Student: How does an antibody grip a surface of beta strands and loops where acids, lysines and greasy side chains lie close together? The target is a bacterial protein containing the alpha-beta domain of large ribosomal subunit protein uL6.

Target sequence: MSKIGKRPIKLVQDVKVAFNNRVLEVKGPKGSLSSRHIGIDLVIDNETLSVIPSNEGSTKTALIGTTWKLINNMIHGVSQGFQKQLNLVGVGF

Starting antibody Fv: VH: EVKLQESGAELVKPGASVKLSCKASGYTFTDYFIDWVKQRPGQGLEWIGNIDPETGEINYNEKFKNKATLTVDTSSSTAYMQLSSLTSDDSAVYYCARRVRFAGPGSGKALDFWGQGTSVTVSS VL: DIVMTQSQKFMSTSVGDRVSITCKASQNVYPDLSWYQQKPGKSPKPLIYWGTRRHTGVPDRFTGSRSGTDFTLTISNVQSEDLADYFCEQSRNQPFTFGAGTKLELK

Co-folded model of the target and the binder:
Amino acid sequence: MSKIGKRPIKLVQDVKVAFNNRVLEVKGPKGSLSSRHIGIDLVIDNETLSVIPSNEGSTKTALIGTTWKLINNMIHGVSQGFQKQLNLVGVGF
Amino acid sequence: EVKLQESGAELVKPGASVKLSCKASGYTFTDYFIDWVKQRPGQGLEWIGNIDPETGEINYNEKFKNKATLTVDTSSSTAYMQLSSLTSDDSAVYYCARRVRFAGPGSGKALDFWGQGTSVTVSS
Amino acid sequence: DIVMTQSQKFMSTSVGDRVSITCKASQNVYPDLSWYQQKPGKSPKPLIYWGTRRHTGVPDRFTGSRSGTDFTLTISNVQSEDLADYFCEQSRNQPFTFGAGTKLELK
């Protein structure tokens, strides 16, 4: 657990994540979601994902909490599904 | 069976260019970055850069940005590296290797499969 | 650039011994630390990812450990086929960087 972070998020079976160039991609049986994260770092270790302060500067505690909740919801969505809601919200362009 | 098959040894003159290839098989080509690594005789490993075959995103080590050009052909599952303006310092073995795009249970960001290496010798 | 320091360039050992190869990062790279084995004339082969986890097919005698920015590859019960160069790599921040390597020799 980080000093000021939330508890690690468990990566459930068949959920994979990629965090490259500040873009998180979450892939699971129900689909894929992505989001951009600046000012935090992500650590994938021992089948968990942790949201931690950025190495390069100060990180606001509220940003860690907000980011944690968003990512947890993304993992749940690609695993359990947002089927109706994903159709309404995920049509971005 | 996962395999990265690199092109054959190159003997080239200073100032020339060479294009090395890395043909992937046995896995979904677009699920992995292709990284390129330089090894000079008796020296360690230097990361040149990588390319994401899914998006075309390229990441270069700044040291090699004016030396190497990375490309992919997804239809043939082949990655390429062109080395330009060759000098004796470019004489080395060059590896391609794959790195997962997606991490999760049992899958970390190591270079898990490597090509056999391509020897490039620059001589006048 | 993150510097990965393997201070021991050579190590001599005997079959059955325990050896530890160290790698120090110039800043935090956890958990994105990997270990590779390279035998003469061969390409590198992965041993450890996430600093501590063995790749598929890697014998149990290879273990990875971490203390802060210090990483250790331990080989228990050394076998003759373990003669090789061992490299650490950080893949946390670009450019990704390797240690200079440690050559394991049997006496």

Tutor: Every structure and binding outcome here is computed, not measured. Binder residues are marked heavy or light and numbered sequentially along each chain. At the start, heavy CDR3 lies against the target strand around Val17, while heavy Arg101 and light Arg92 pair with target Glu25 and Asp41, respectively.

Student: Would the first round's swap, light R92M, hurt the binder's grip?

Tutor: Yes, it is predicted to weaken binding. Arg92, in light CDR3, both bridges to target Asp41 and hydrogen bonds to the backbone of target Leu42. Methionine's uncharged side chain can do neither, which may be why the variant finds no reliable placement. The start remains the running best.

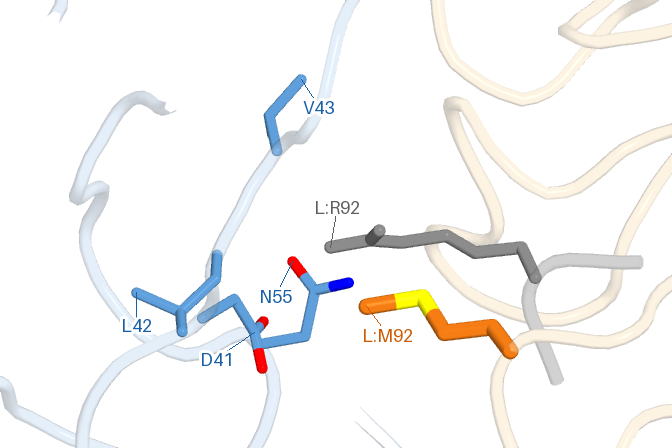
Light R92M near target Asp41, Leu42 and Val43, with the old side chain gray, the new one orange and target residues blue. Here and below, any dashes link polar atoms that lie close in one sampled model; the description keeps to bonds found in a majority of the models.

Student: What consequence does heavy D31K/F33Y/F102L have for binding?

Tutor: Predicted binding becomes weaker. In heavy CDR1, Asp31 grazes target Lys27 and Phe33 rests on target Asn20. Heavy Phe102, in CDR3, covers target Lys16, Val17, Ala18, Glu25 and Lys27. Leucine may be too small for that patch, but the variant's pose is uncertain and the swaps cannot be judged separately.

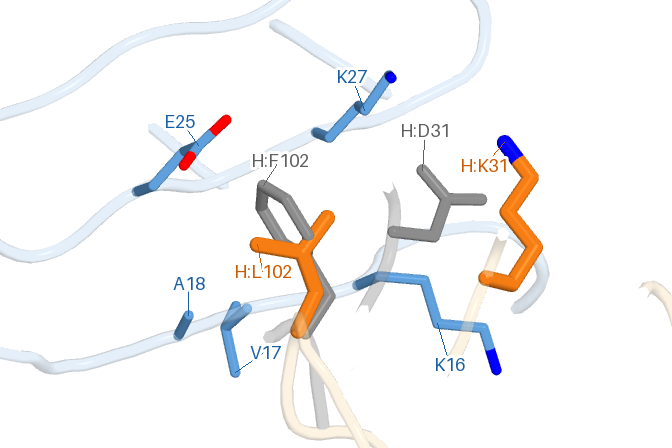
Heavy D31K/F102L with target Lys16, Val17, Ala18, Glu25 and Lys27.

Student: Any binding penalty from heavy F102W/G104N/K109R?

Tutor: None; it's a predicted bonus, and this becomes the running best. All three sit in heavy CDR3. Trp102 spreads a larger ring over the same patch. Where glycine only skims the surface, heavy Asn104 meets target Leu11 and hydrogen bonds to the backbone of target Val15. Heavy Arg109 bonds to target Asn20 and the target Phe19 backbone, whereas lysine has no lasting partner. Together these gains seem to outweigh a new approach of like charges, heavy Glu54 and target Glu25.

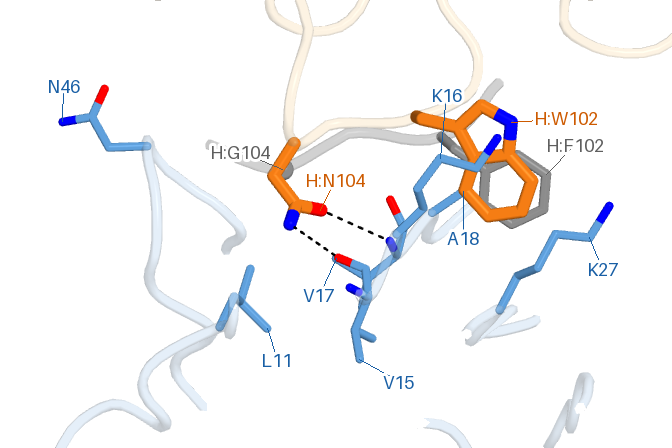
Heavy F102W/G104N with target Leu11, Val15, Lys16, Val17 and Lys27.

Student: Evaluate heavy R101K/W102M with light W50H: better binder, worse binder, or equivalent?

Tutor: A far worse binder, as modelled. The swaps alter heavy Arg101's salt bridge to target Glu25, remove the broad ring of heavy Trp102, and shrink Trp50 in light CDR2, which lies against target Asp45 and Asn46. Lost aromatic surface is a plausible cause, though there is no trustworthy complex to inspect.

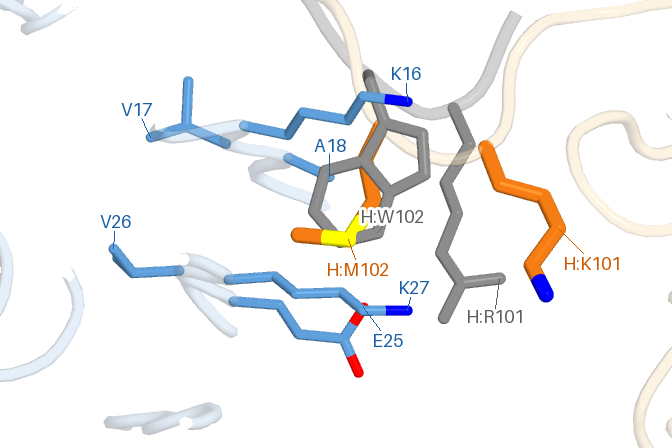
Heavy R101K/W102M with target Lys16, Ala18, Glu25 and Lys27.

Student: Would heavy R101N/N104Y with light F96L likely compromise the hold?

Tutor: Yes, the expected hold is much weaker, and the pose is unresolved. Heavy Asn101 has no charge to offer target Glu25, and heavy Tyr104 may be too bulky to fit where asparagine meets the target backbone. Light Phe96, in CDR3, makes no regular target contact, although an indirect effect remains possible.

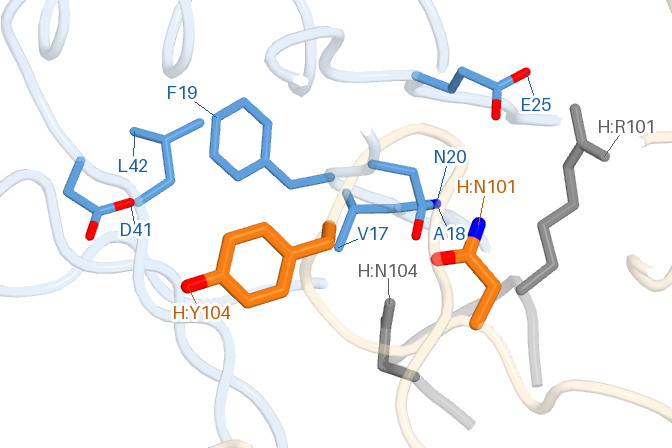
Heavy R101N/N104Y laid onto the earlier design's pose, with target Val17, Asn20, Glu25 and Asp41.

Student: What does heavy F33S with light W50R/R92Y do to affinity?

Tutor: It sharply reduces predicted affinity. Heavy Ser33 and light Arg50 lack the rings that rest on target Asn20 and on target Asp45 and Asn46, and light Tyr92 cannot form a salt bridge. Arginine near target Asp45 sounds attractive, but this combination yields no convincing arrangement.

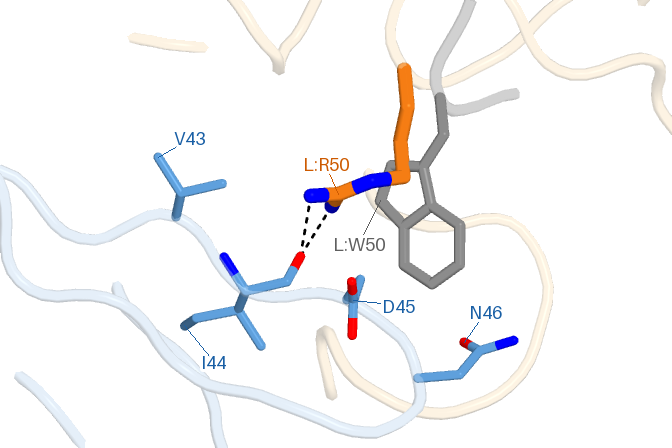
Light W50R with target Val43, Ile44, Asp45 and Asn46.

Student: Would heavy F33Q/R101K with light R92Y hurt the grip?

Tutor: Yes, modelled binding weakens. Heavy Lys101 keeps the salt bridge to target Glu25, so lysine can make that pairing. However, heavy Gln33 only brushes target Asn20. Light Tyr92 offers target Asp41 a neutral hydrogen bond in place of the salt bridge and loses the bond to target Leu42. Those losses probably outweigh new packing between light Tyr30 and target Ile52.

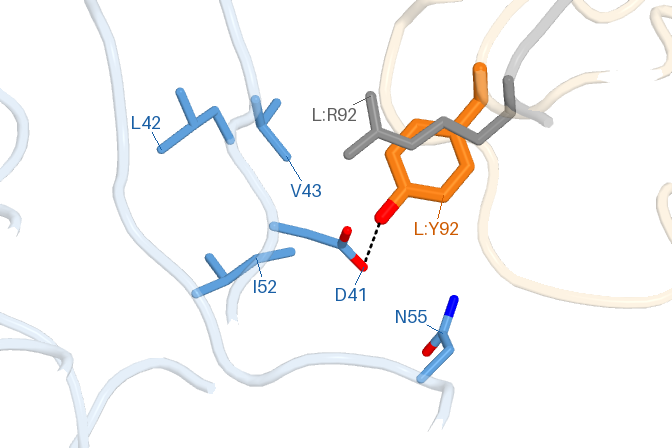
Light R92Y with target Asp41, Leu42, Val43 and Ile52.

Student: What follows for binding from heavy F33D/N104Q/R109Q?

Tutor: Binding is computed to become weaker. Heavy Asp33 puts a charge where a ring meets target Asn20. Heavy Gln104 keeps an amide but may overshoot the target Val15 backbone, while heavy Gln109 has less reach than arginine toward target Phe19 and Asn20. Without a dependable pose, these remain guesses.

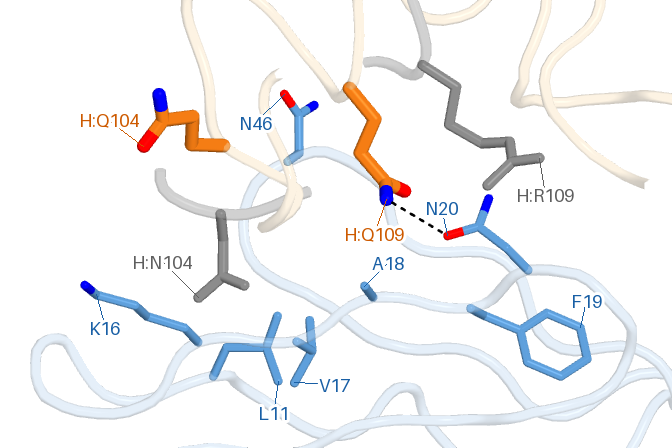
Heavy N104Q/R109Q with target Leu11, Val17, Phe19 and Asn20.

Student: Does heavy E57T/P105R/G106S cost any binding?

Tutor: No, predicted binding improves, making this the running best. In heavy CDR3, Arg105 keeps proline's contact with target Lys16 and adds a hydrogen bond to the backbone of target Gln13, which proline cannot donate. Heavy Thr57, in CDR2, grazes target Asn21 as glutamate does, and heavy Ser106, like glycine, has no steady partner.

Elsewhere, heavy Asn104 settles against target Lys16 and Val17, and heavy Glu54 no longer crowds target Glu25, though heavy Arg109 loses its backbone bond. The gain belongs to the swaps as a group.

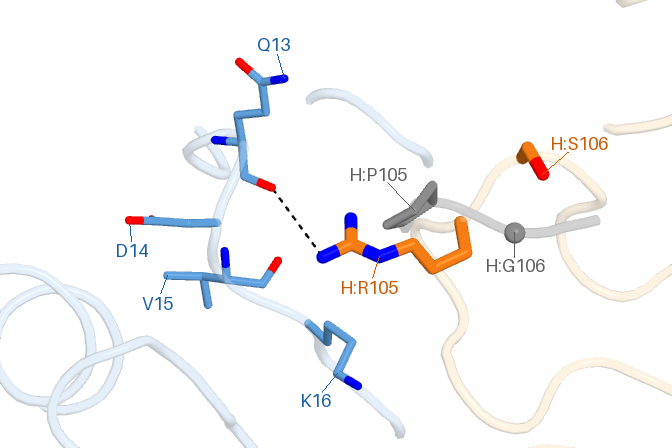
Heavy P105R/G106S with target Gln13, Asp14, Val15 and Lys16.

Student: Is heavy N104I a better binder, a worse one, or equivalent?

Tutor: Far worse, by prediction. Heavy Asn104 now nestles among target Leu11, Lys16, Val17 and Asn46, bonding to the target backbone at Val15 and Val17. Isoleucine makes no stable contact, and heavy Arg105 loses its bond to target Gln13 too. New bonds from light Arg53 to target Asn46 and light Gln94 to target Asn21 do not compensate. This lone swap suggests that the small amide anchors the loop.

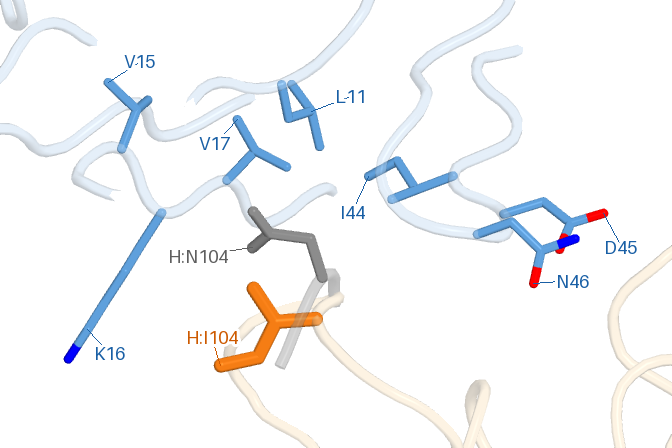
Heavy N104I with target Leu11, Val15, Lys16, Val17 and Asn46.

Student: Would light R92M compromise the hold of the present running best?

Tutor: Yes, it is expected to do so severely, leaving no well-defined complex. Methionine again removes the charge that pairs with target Asp41 and the donor for the target Leu42 backbone. The heavy chain's gains apparently cannot replace this light-chain anchor.

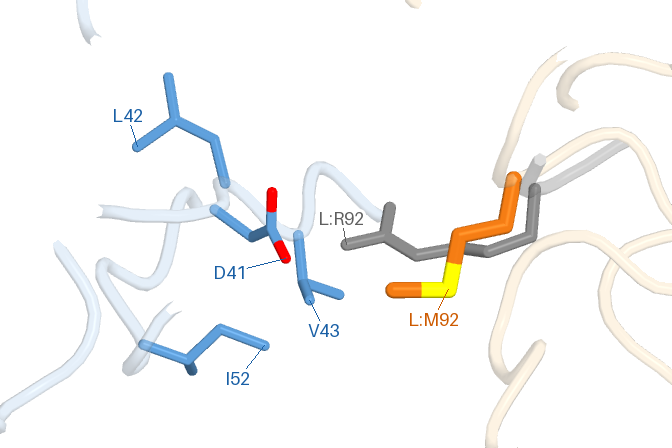
Light R92M with target Asp41, Leu42, Val43 and Ile52.

Student: What does light Y30F do to affinity?

Tutor: It leaves predicted affinity about the same, so the swap is not kept. Tyr30, in light CDR1, hydrogen bonds to target Asp45 in the starting design, but in the running best it merely brushes target Val43. Phenylalanine does likewise, so the hydroxyl seems dispensable here.

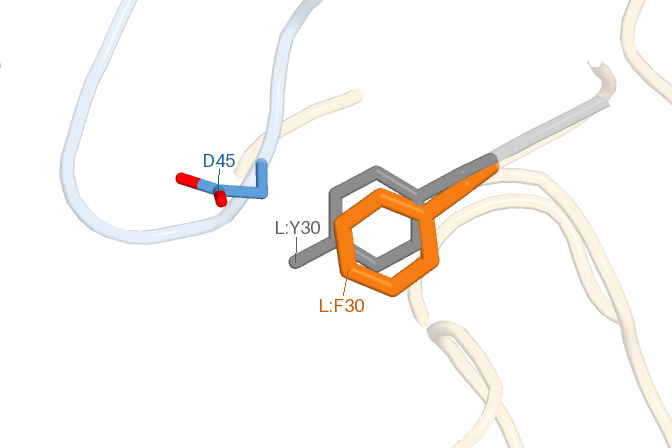
Light Y30F with target Asp45.

Student: Would heavy N59Q/A103I with light Q94N loosen the grip?

Tutor: Yes, the computed grip weakens. In heavy CDR2, Asn59 hydrogen bonds to target Asn21, whereas the longer glutamine only leans on it. Shortening Gln94 in light CDR3 removes a faint contact with the same residue. Heavy Ile103 keeps alanine's backbone bond to target Val17 and its packing against target Ile44, but heavy Arg105 lets go of target Gln13. The missing hydrogen bonds may explain the decline.

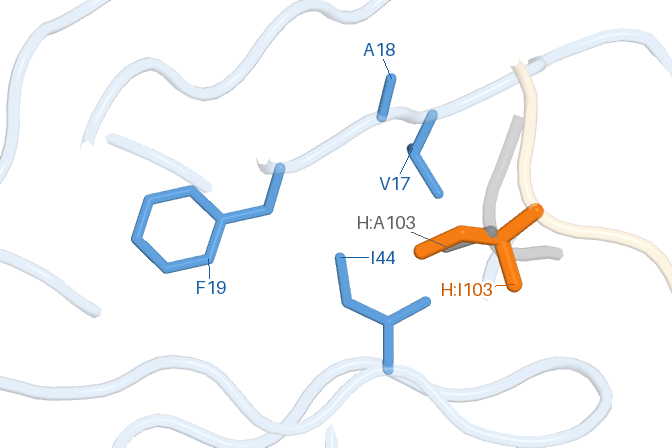
Heavy A103I with target Val17, Ala18, Phe19 and Ile44.

Student: What consequence does heavy W102F/A103W with light R92S have?

Tutor: Modelled binding becomes much weaker, with no credible docking. Light Ser92 is short and neutral, a poor substitute beside target Asp41. The ring at heavy 102 shrinks, and tryptophan at heavy 103 may crowd the backbone pairing with target Val17. The earlier rounds make the lost arginine a suspect, but any of these could contribute.

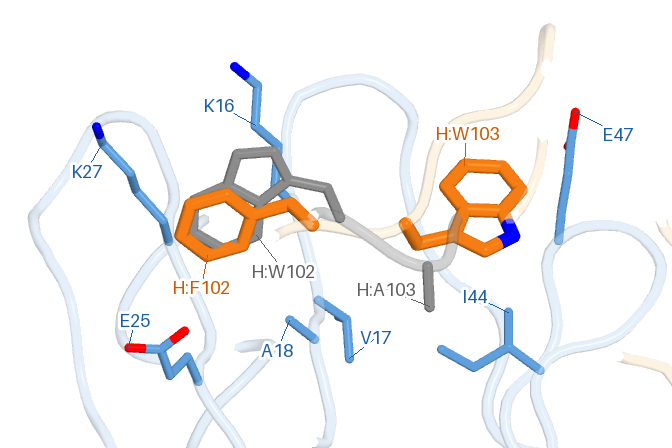
Heavy W102F/A103W with target Lys16, Val17, Glu25, Lys27 and Ile44.

Student: Does binding suffer with heavy V100H?

Tutor: No, it is predicted to strengthen, and this becomes the running best. Neither valine nor histidine at this heavy CDR3 position keeps in touch with the target, so the contacts do not explain the gain. An effect on loop shape is only a possibility.

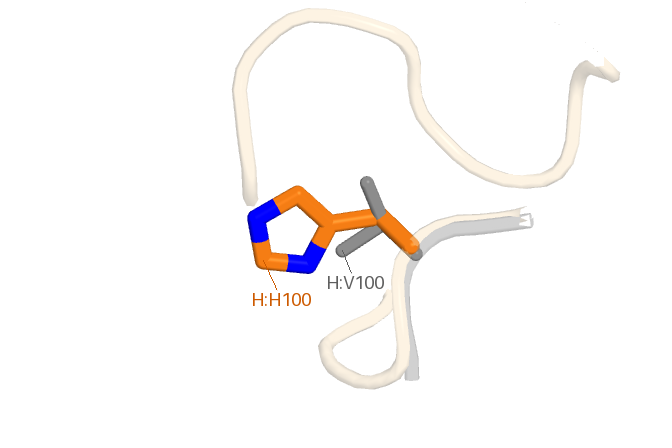
Heavy V100H, with no target residue close enough to be drawn.

Student: Evaluate heavy W102D: better, worse, or equivalent?

Tutor: A far worse binder in the prediction, with no settled pose. Heavy Trp102 spans target Lys16, Val17, Ala18, Glu25 and Lys27. Aspartate might seem suited to the lysines, but it gives up most of that surface and could repel target Glu25. The patch appears to reward broad packing, which the hydrocarbon stems of charged side chains can also support.

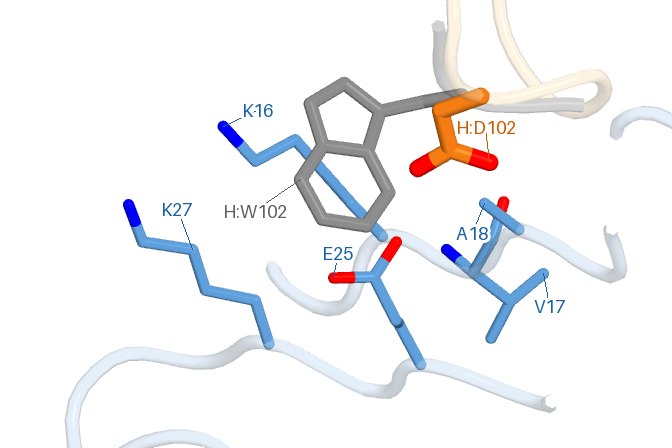
Heavy W102D laid onto the earlier design's pose, with target Lys16, Val17, Ala18, Glu25 and Lys27.

Student: Which design is best overall?

Tutor: The one carrying heavy E57T/V100H/F102W/G104N/P105R/G106S/K109R, with the light chain unchanged. It is predicted to bind far better than the start, with moderate confidence in its interface.

Final sequence: VH: EVKLQESGAELVKPGASVKLSCKASGYTFTDYFIDWVKQRPGQGLEWIGNIDPETGTINYNEKFKNKATLTVDTSSSTAYMQLSSLTSDDSAVYYCARRHRWANRSSGRALDFWGQGTSVTVSS VL: DIVMTQSQKFMSTSVGDRVSITCKASQNVYPDLSWYQQKPGKSPKPLIYWGTRRHTGVPDRFTGSRSGTDFTLTISNVQSEDLADYFCEQSRNQPFTFGAGTKLELK

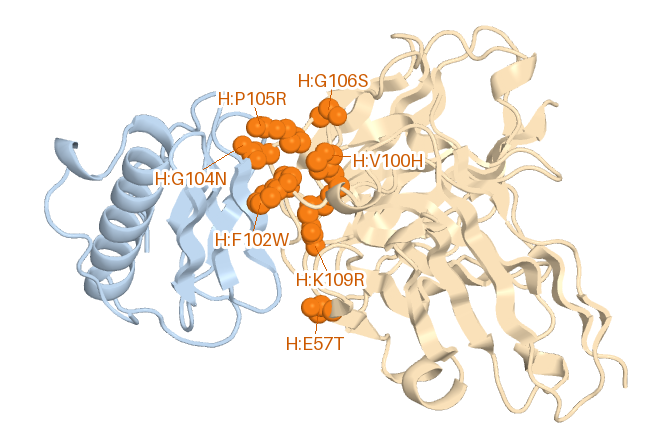
The whole final complex, with the target pale blue, the binder pale orange and side chains that differ from the start as orange spheres.

Student: What does this target want from a binder?

Tutor: The predictions favor a heavy CDR3 that combines packing with hydrogen bonds to the target backbone. That means a broad aromatic at heavy 102, alanine at heavy 103 pairing its backbone with target Val17, and asparagine at heavy 104 bonding to target Val15 and Val17. They also favor positive partners for the target's acids: heavy Arg101 for Glu25 and, on more direct evidence, light Arg92 for Asp41.

Heavy Arg105, Arg109 and Asn59 add hydrogen bonds and light Trp50 adds packing, though none is tested alone. Heavy His100 is favored for unclear reasons. The predictions argue against removing the charge at light 92, putting a greasy side chain at heavy 104, or trading the ring at heavy 102 for a small acid.